Shaping a nanobody against a sigma factor region 4 domain

The site on this RNA polymerase sigma factor 70 region 4 type 2 domain-containing protein, from Sphingomonadales, poses a mixed chemical problem. Its helices present aromatic and aliphatic side chains beside charged and polar ones, so a binder must cover nonpolar surface without stranding groups that need water or a hydrogen bond.

Target sequence: MPGRRPEGALAERFQIGLATLAPIPRIVFYLHSRDDFTFPEIAYRLGCSVLAVEDHFAAALAHLDKAVNRDG

Starting nanobody (VHH): EVQLLESGGGEVQPGGSLRLSCAASGFTFSKHHMSWYRQAPGKQREWVSIITHGRYANYAESVKGRFTISRDNAKNTLYLQMSSLRAEDTAVYYCARLLFLTSGSGRLTPEYYWGQGTLVTVKP

The predicted pose of the binder on its target:
Amino acid sequence: MPGRRPEGALAERFQIGLATLAPIPRIVFYLHSRDDFTFPEIAYRLGCSVLAVEDHFAAALAHLDKAVNRDG
Amino acid sequence: EVQLLESGGGEVQPGGSLRLSCAASGFTFSKHHMSWYRQAPGKQREWVSIITHGRYANYAESVKGRFTISRDNAKNTLYLQMSSLRAEDTAVYYCARLLFLTSGSGRLTPEYYWGQGTLVTVKP
Repeated sequence: MPGRRPEGALAERFQIGLATLAPIPRIVFYLHSRDDFTFPEIAYRLGCSVLAVEDHFAAALAHLDKAVNRDG
Repeated sequence: EVQLLESGGGEVQPGGSLRLSCAASGFTFSKHHMSWYRQAPGKQREWVSIITHGRYANYAESVKGRFTISRDNAKNTLYLQMSSLRAEDTAVYYCARLLFLTSGSGRLTPEYYWGQGTLVTVKP
């Protein structure tokens, strides 16, 4: 269904997904999604490559999507 | 207004290939992470693949090595190249825009936009 914002059980599963992220992907996800840092800024702050930051972010997204969908 | 329109689905034999497209409008496509989902008859929608705005990709284990996600930011289009198709890949495929919103309390919440889907049928 187009244009839907999740509520109730979906929102709760997303919060569980955030809490169960591995530490580095979680840090990268929050820095980018909540704090609006760019991937180069995150790479500088963490002392790693931009490619590593993108890898961590993609892993975080995959984890969160599995948590939201319950079949993961 | 955000609009996502999937195309490229159809019938294909096992082992075959298809390329799905998703035309996006109503937002700055190049700034957003995008994904593909699928839903087989009688099953829950499942995640297939994701691509960051920086073009870094990740895949569900069931499709790794067979599917490739890509994007063309000049055309506002997301792609899914599917190869070595199997009967279990039969599903309606949806393209989705991911957005994460910060509430007044600092809590992140997701917002998913996705289209009407395109049907892929892999003959038994």

All structures and outcomes here come from computer modelling rather than from an assay. Numbering is sequential along each chain, not by an antibody scheme. Mutations are always in the binder, and each trial is built on and compared with the best design so far, called the template.

Trial 1 makes H33W+H53V+R107Y. In CDR1, H33 hydrogen-bonds to target H32 and lies against F39 and F57; binder H53 has no steady partner, and R107 rests on target Q15. The modelled interaction gets weaker. The nanobody can no longer be placed reliably, so contacts cannot show which mutation is responsible.

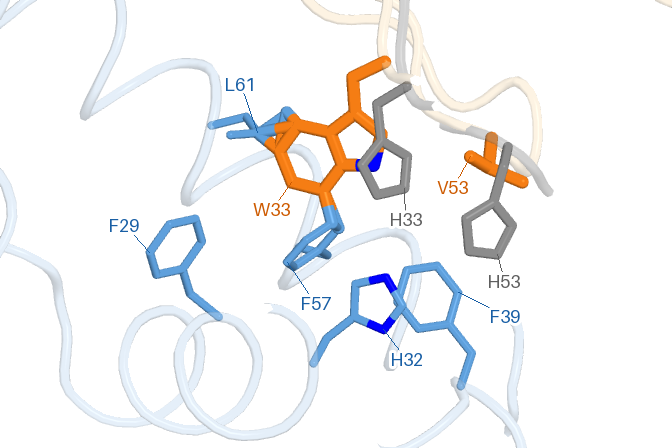
H33W and H53V near target H32, F39 and F57, with old side chains gray, new ones orange and target residues blue. Throughout, dashed lines are the polar contacts of just the one model drawn; the text counts only contacts that most of the models share.

Trial 2 makes Y56H+T102W+L108D+Y113L. Y56 touches target E54, T102 grazes target S33 and R34, L108 covers target F29, Y30, S33 and R34, and Y113 meets target G3. Predicted binding is about the same, and the template stays. H56 shifts to target F39, D108 shifts to target F14, and L113 loses contact. W102 takes over the patch that L108 leaves, which may offset the loss of the leucine.

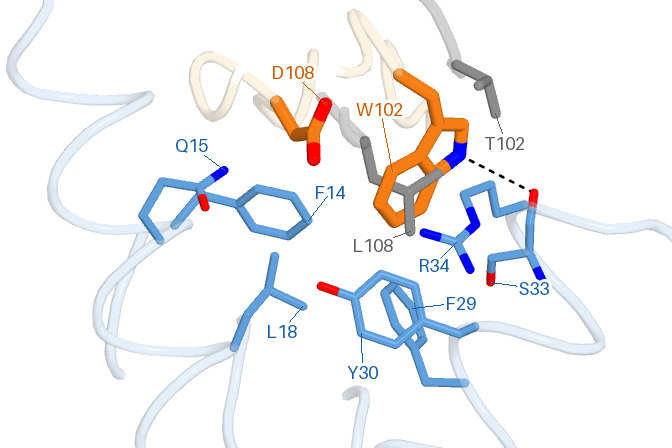
L108D and T102W beside target F14, F29, Y30, S33 and R34.

Trial 3 makes T109S, at a CDR3 residue that only brushes target F14. The prediction hardly moves, and the mutation is not kept. Serine brushes the same ring, suggesting that the threonine methyl contributes little.

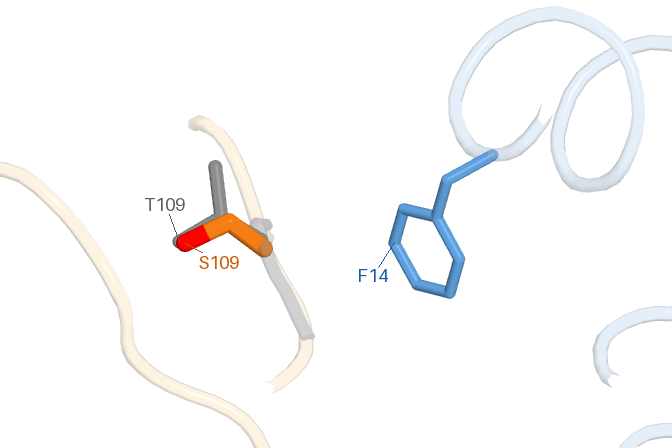
T109S beside target F14.

Trial 4 makes H33Y+H53K+Y56A+F100V. H33 and Y56 have the partners described above, H53 has none, and F100 lies against target F14, F29, S33 and L61. By the model, this design is about as likely to bind as the template, which stays. Y33 touches target H32 and F57, K53 grazes target D36, A56 meets target F39, and V100 scarcely reaches target F29 and S33. The rings at 56 and 100 appear dispensable, unless the other changes compensate.

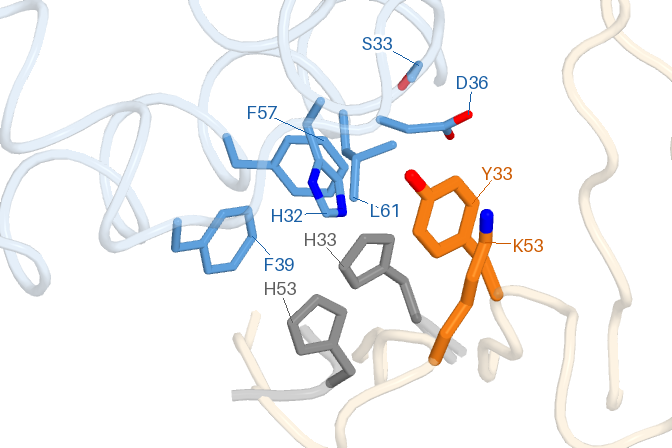
H33Y and H53K near target H32, D36, F39 and F57.

Trial 5 makes G54T+Y56A in CDR2, where G54 has no lasting contact and Y56 leans on target E54. The pair is predicted to improve binding and enters the template. T54 rests on target F39 and hydrogen-bonds to E54, which A56 still touches, while framework Y37 gains a hydrogen bond to target N69. Threonine's methyl and hydroxyl plausibly suit a ring beside a carboxylate, though neither mutation is tested alone.

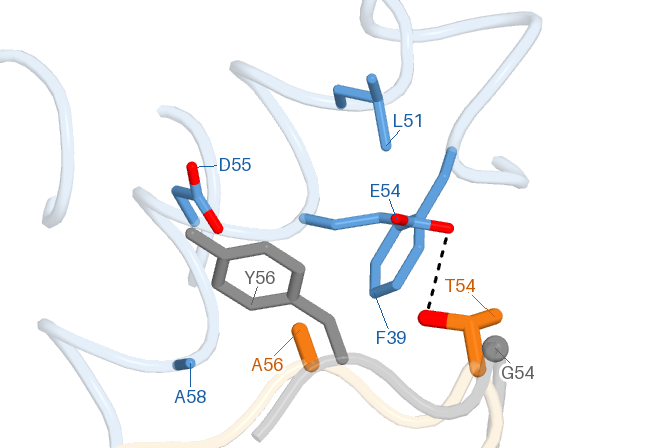
Y56A and G54T near target F39, E54 and A58.

Trial 6 makes T52L+L98I+F100V+T102V. T52 now sits on target F57 and A58, and F100 on target F14, F29 and L61; L98 skims target L61 and D65, and T102 skims target S33 and R34. The modelled interaction gets stronger, and all four are carried forward. L52 spans target F39, E54, F57 and A58, I98 remains marginal, V100 retains target F14 and F29, and V102 settles against target R34. Wider nonpolar coverage by L52 may outweigh the loss of the T54 hydrogen bond, but the credit cannot be divided.

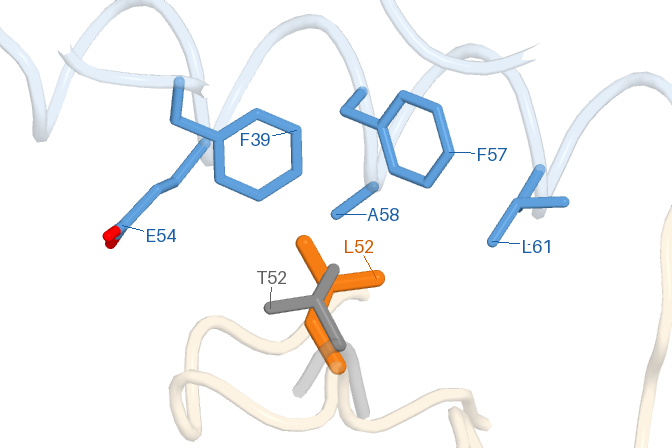
T52L among target F39, E54, F57 and A58.

Trial 7 makes R55G+A56R+R107D+Y112T. R55 has no steady partner, A56 touches target E54, R107 touches target Q15, and Y112 hydrogen-bonds to target D65 while lying on V68. The set is predicted to impair binding and is dropped. R56 forms a salt bridge with target D55, but G55 and D107 hold no contact, and T112 only grazes target D65 and N69. The new charge pair apparently cannot repay the losses.

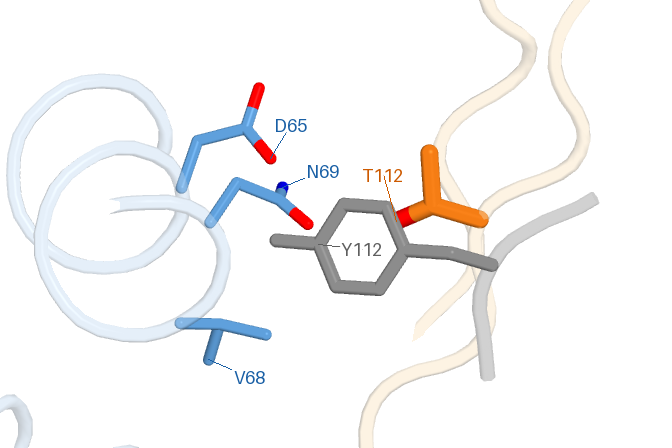
Y112T beside target D65, V68 and N69.

Trial 8 makes L101Y+T109S+P110L. L101 is unengaged, T109 skims target F14 and Q15, and P110 rests on target L10 and F14. By the model, the variant is less likely to bind. L110 reaches target F14 and V68, Y101 and S109 add no contact, and V100 leaves target F14. Removing proline may loosen the loop, but the contacts give no clear cause.

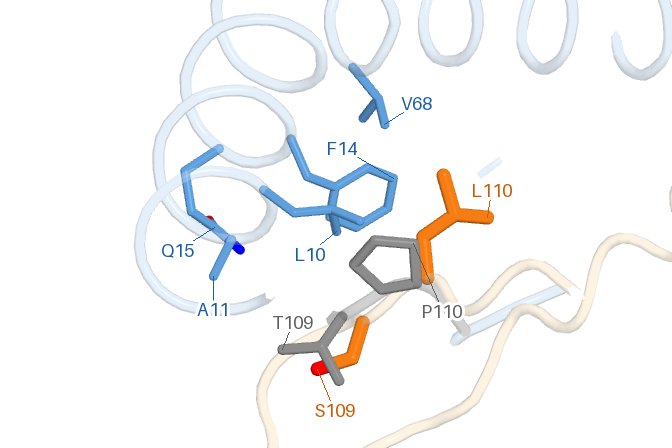
P110L and T109S near target L10, F14 and V68.

Trial 9 makes T54F+A57W+R107N. T54 lies against target F39 and E54, A57 just reaches target A58, and R107 meets target Q15. The modelled interaction gets much weaker. No reliable arrangement of the complex emerges; two large rings may crowd CDR2, but that is conjecture.

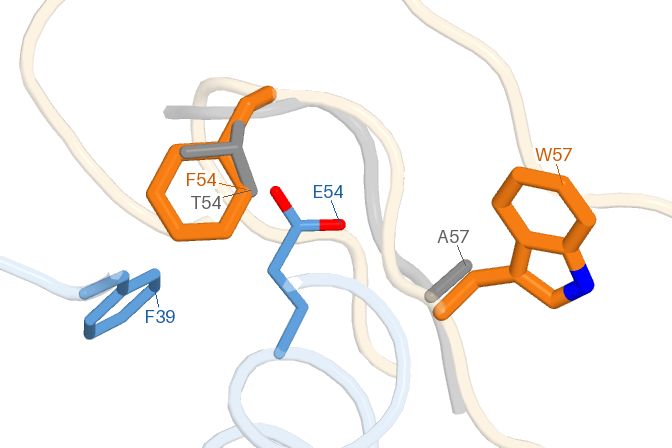
T54F and A57W near target F39 and E54.

Trial 10 makes H33Y alone, where the histidine now touches target F57 and L61. Predicted binding is essentially unchanged, so the template stands. Tyrosine keeps both contacts and hydrogen-bonds to target H32, while V100 loses target F14; gain and loss may cancel.

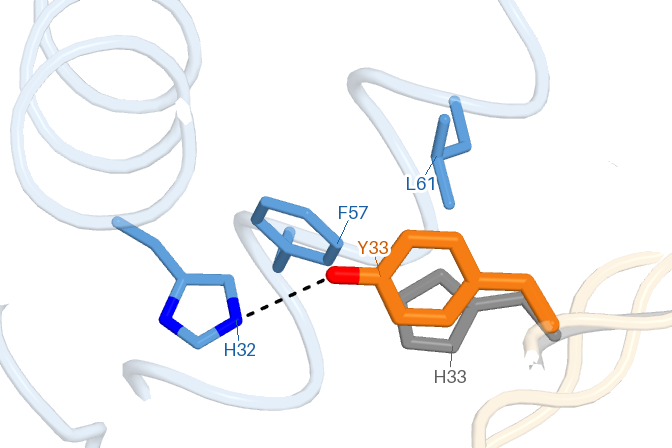
H33Y among target H32, F57 and L61.

Trial 11 makes G106Y+R107N. G106 grazes target R34, and R107 lies on target Q15. These mutations are predicted to impair binding. Y106 gains nothing, N107 lets go of the target, and contacts from V102 to target R34 and from L108 to target L18 disappear. The loop may depend on glycine's flexibility, arginine's reach or both.

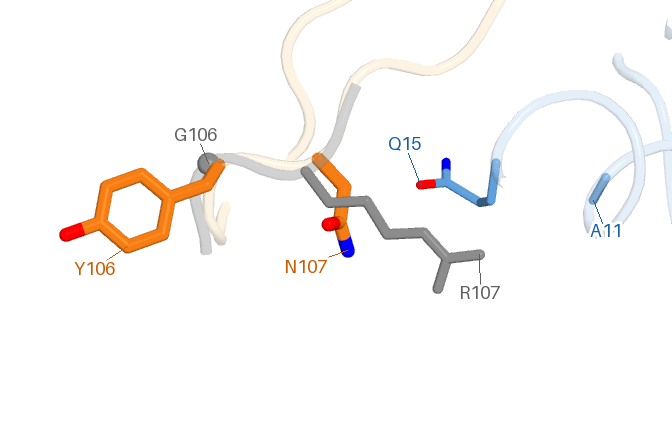
G106Y and R107N near target A11 and Q15.

Trial 12 makes Y112T alone, replacing the tyrosine that hydrogen-bonds to target D65 and covers V68. The design is far less likely to bind, by the model. T112 has no steady contact, and P110 leaves target L10. In this template, threonine seems too short to do the tyrosine's work.

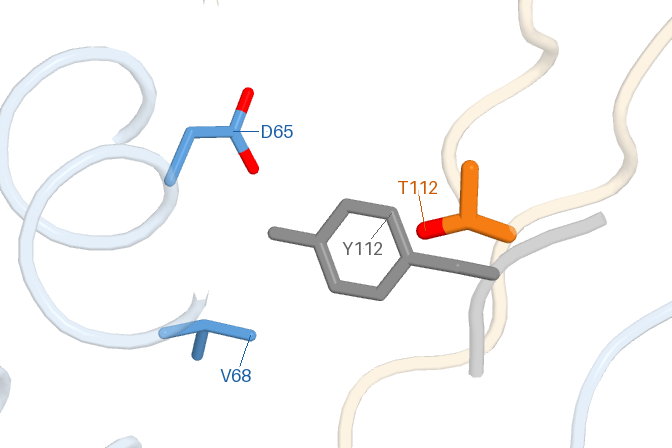
Y112T beside target D65 and V68.

Trial 13 makes E111S+Y112T. E111 lightly touches target P6, and Y112 holds target D65 and V68. Predicted binding again falls sharply. S111 is disengaged and T112 merely brushes target G3. New hydrogen bonds, from Q44 to target D71 and from T54 to target E54, apparently do not make up for the tyrosine.

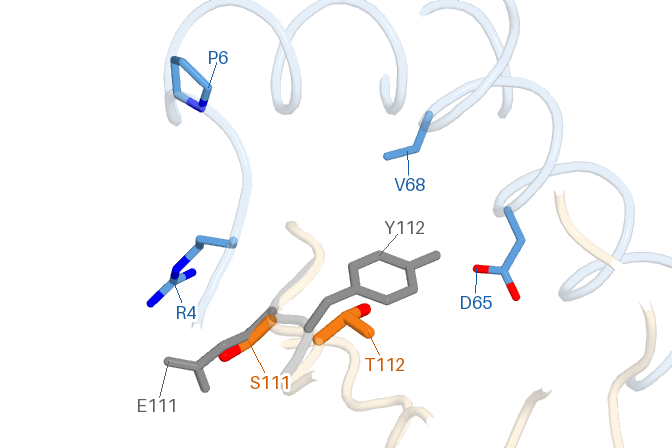
Y112T and E111S near target P6, D65 and V68.

Trial 14 makes H33Y+T109S+P110L. H33 touches target F57 and L61, T109 skims target F14 and Q15, and P110 sits on target L10 and F14. The modelled interaction gets stronger, and this becomes the template. Y33 hydrogen-bonds to target H32, S109 stays peripheral, and L110 bridges target F14 and L64, a nonpolar pair that should suit leucine. Since H33Y alone is neutral and the other two fare worse alongside L101Y, either the three cooperate or L101Y is the liability in trial 8.

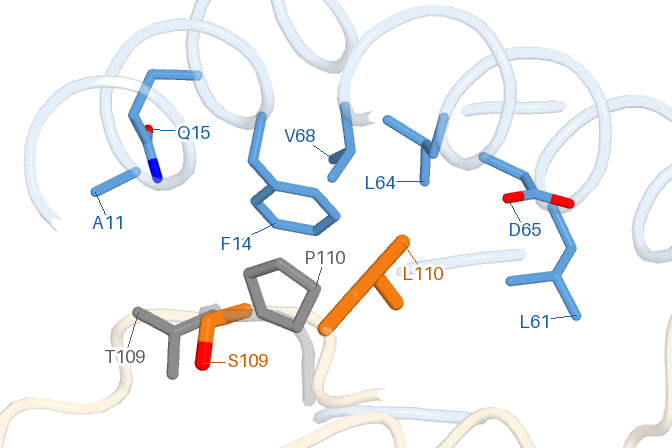
P110L and T109S near target F14, L64 and V68.

Trial 15 makes Y112T in this template, where the tyrosine hydrogen-bonds to target D65 and N69. Here the mutation is predicted to improve binding, and it is kept. T112 lies against target N69 and hydrogen-bonds to it, while binder Y37, I50 and I98 gain contacts with target D65. The preceding mutations may seat CDR3 so that a short side chain reaches the helix and lets its neighbours close in.

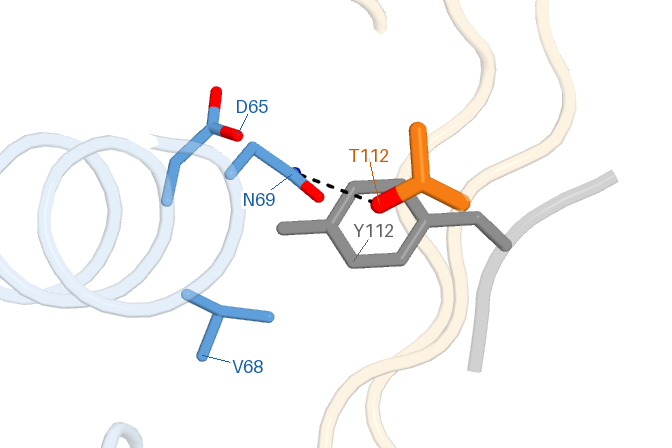
Y112T beside target D65, V68 and N69.

Trial 16 makes L108Y+S109M. L108 covers target F14, F29, Y30, S33 and R34, while S109 grazes target F14. By the model, the design is less likely to bind. M109 reaches target E7 and A11, but Y108 loses target F29 and Y30. Leaving that aromatic patch probably costs more here than in trial 2, where W102 fills in.

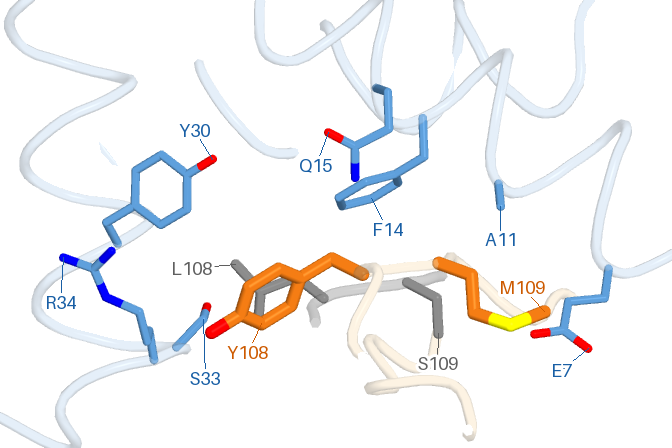
L108Y and S109M near target E7, A11, F14, Y30 and R34.

The best design overall comes from trial 15. It carries H33Y+T52L+G54T+Y56A+L98I+F100V+T102V+T109S+P110L+Y112T, has a confidently modelled interface, and is predicted to be far more likely to bind than the starting nanobody.

Final sequence: EVQLLESGGGEVQPGGSLRLSCAASGFTFSKHYMSWYRQAPGKQREWVSIILHTRAANYAESVKGRFTISRDNAKNTLYLQMSSLRAEDTAVYYCARILVLVSGSGRLSLETYWGQGTLVTVKP

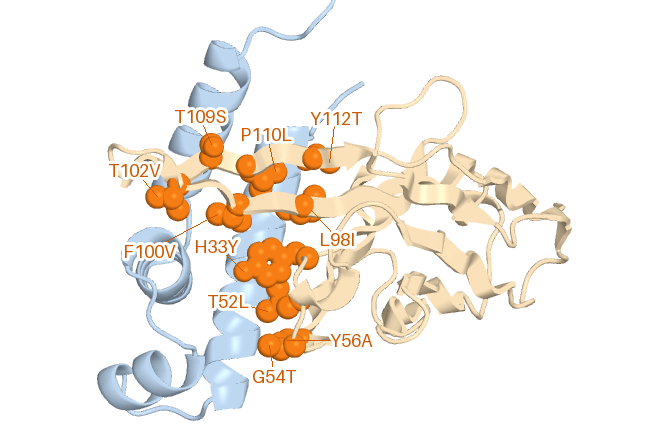
The final complex, with the target pale blue, the binder pale orange and side chains that differ from the start as orange spheres.

The predictions favor a binder that covers two nonpolar patches and pairs with a polar edge. On the patch around target F39, F57 and L61, they favor a ring such as tyrosine at binder position 33 and aliphatic residues at 50 and 52, with compact T54 and A56 beside target E54. On the patch around target F14, F29, Y30 and L64, they favor the aliphatic CDR3 residues V100, L108 and L110. At the polar edge, binder S35, Y37 and W47 hydrogen-bond to target D65, T112 to target N69, and R45 forms a salt bridge with target D71.

Position 112 appears to need a hydrogen-bonding side chain that reaches the helix, and threonine is favored only after H33Y+T109S+P110L. The predictions also argue against uncovering target F29 and Y30, placing large rings at binder positions 54 and 57, and replacing binder R107, although these warnings all rest on combined mutations.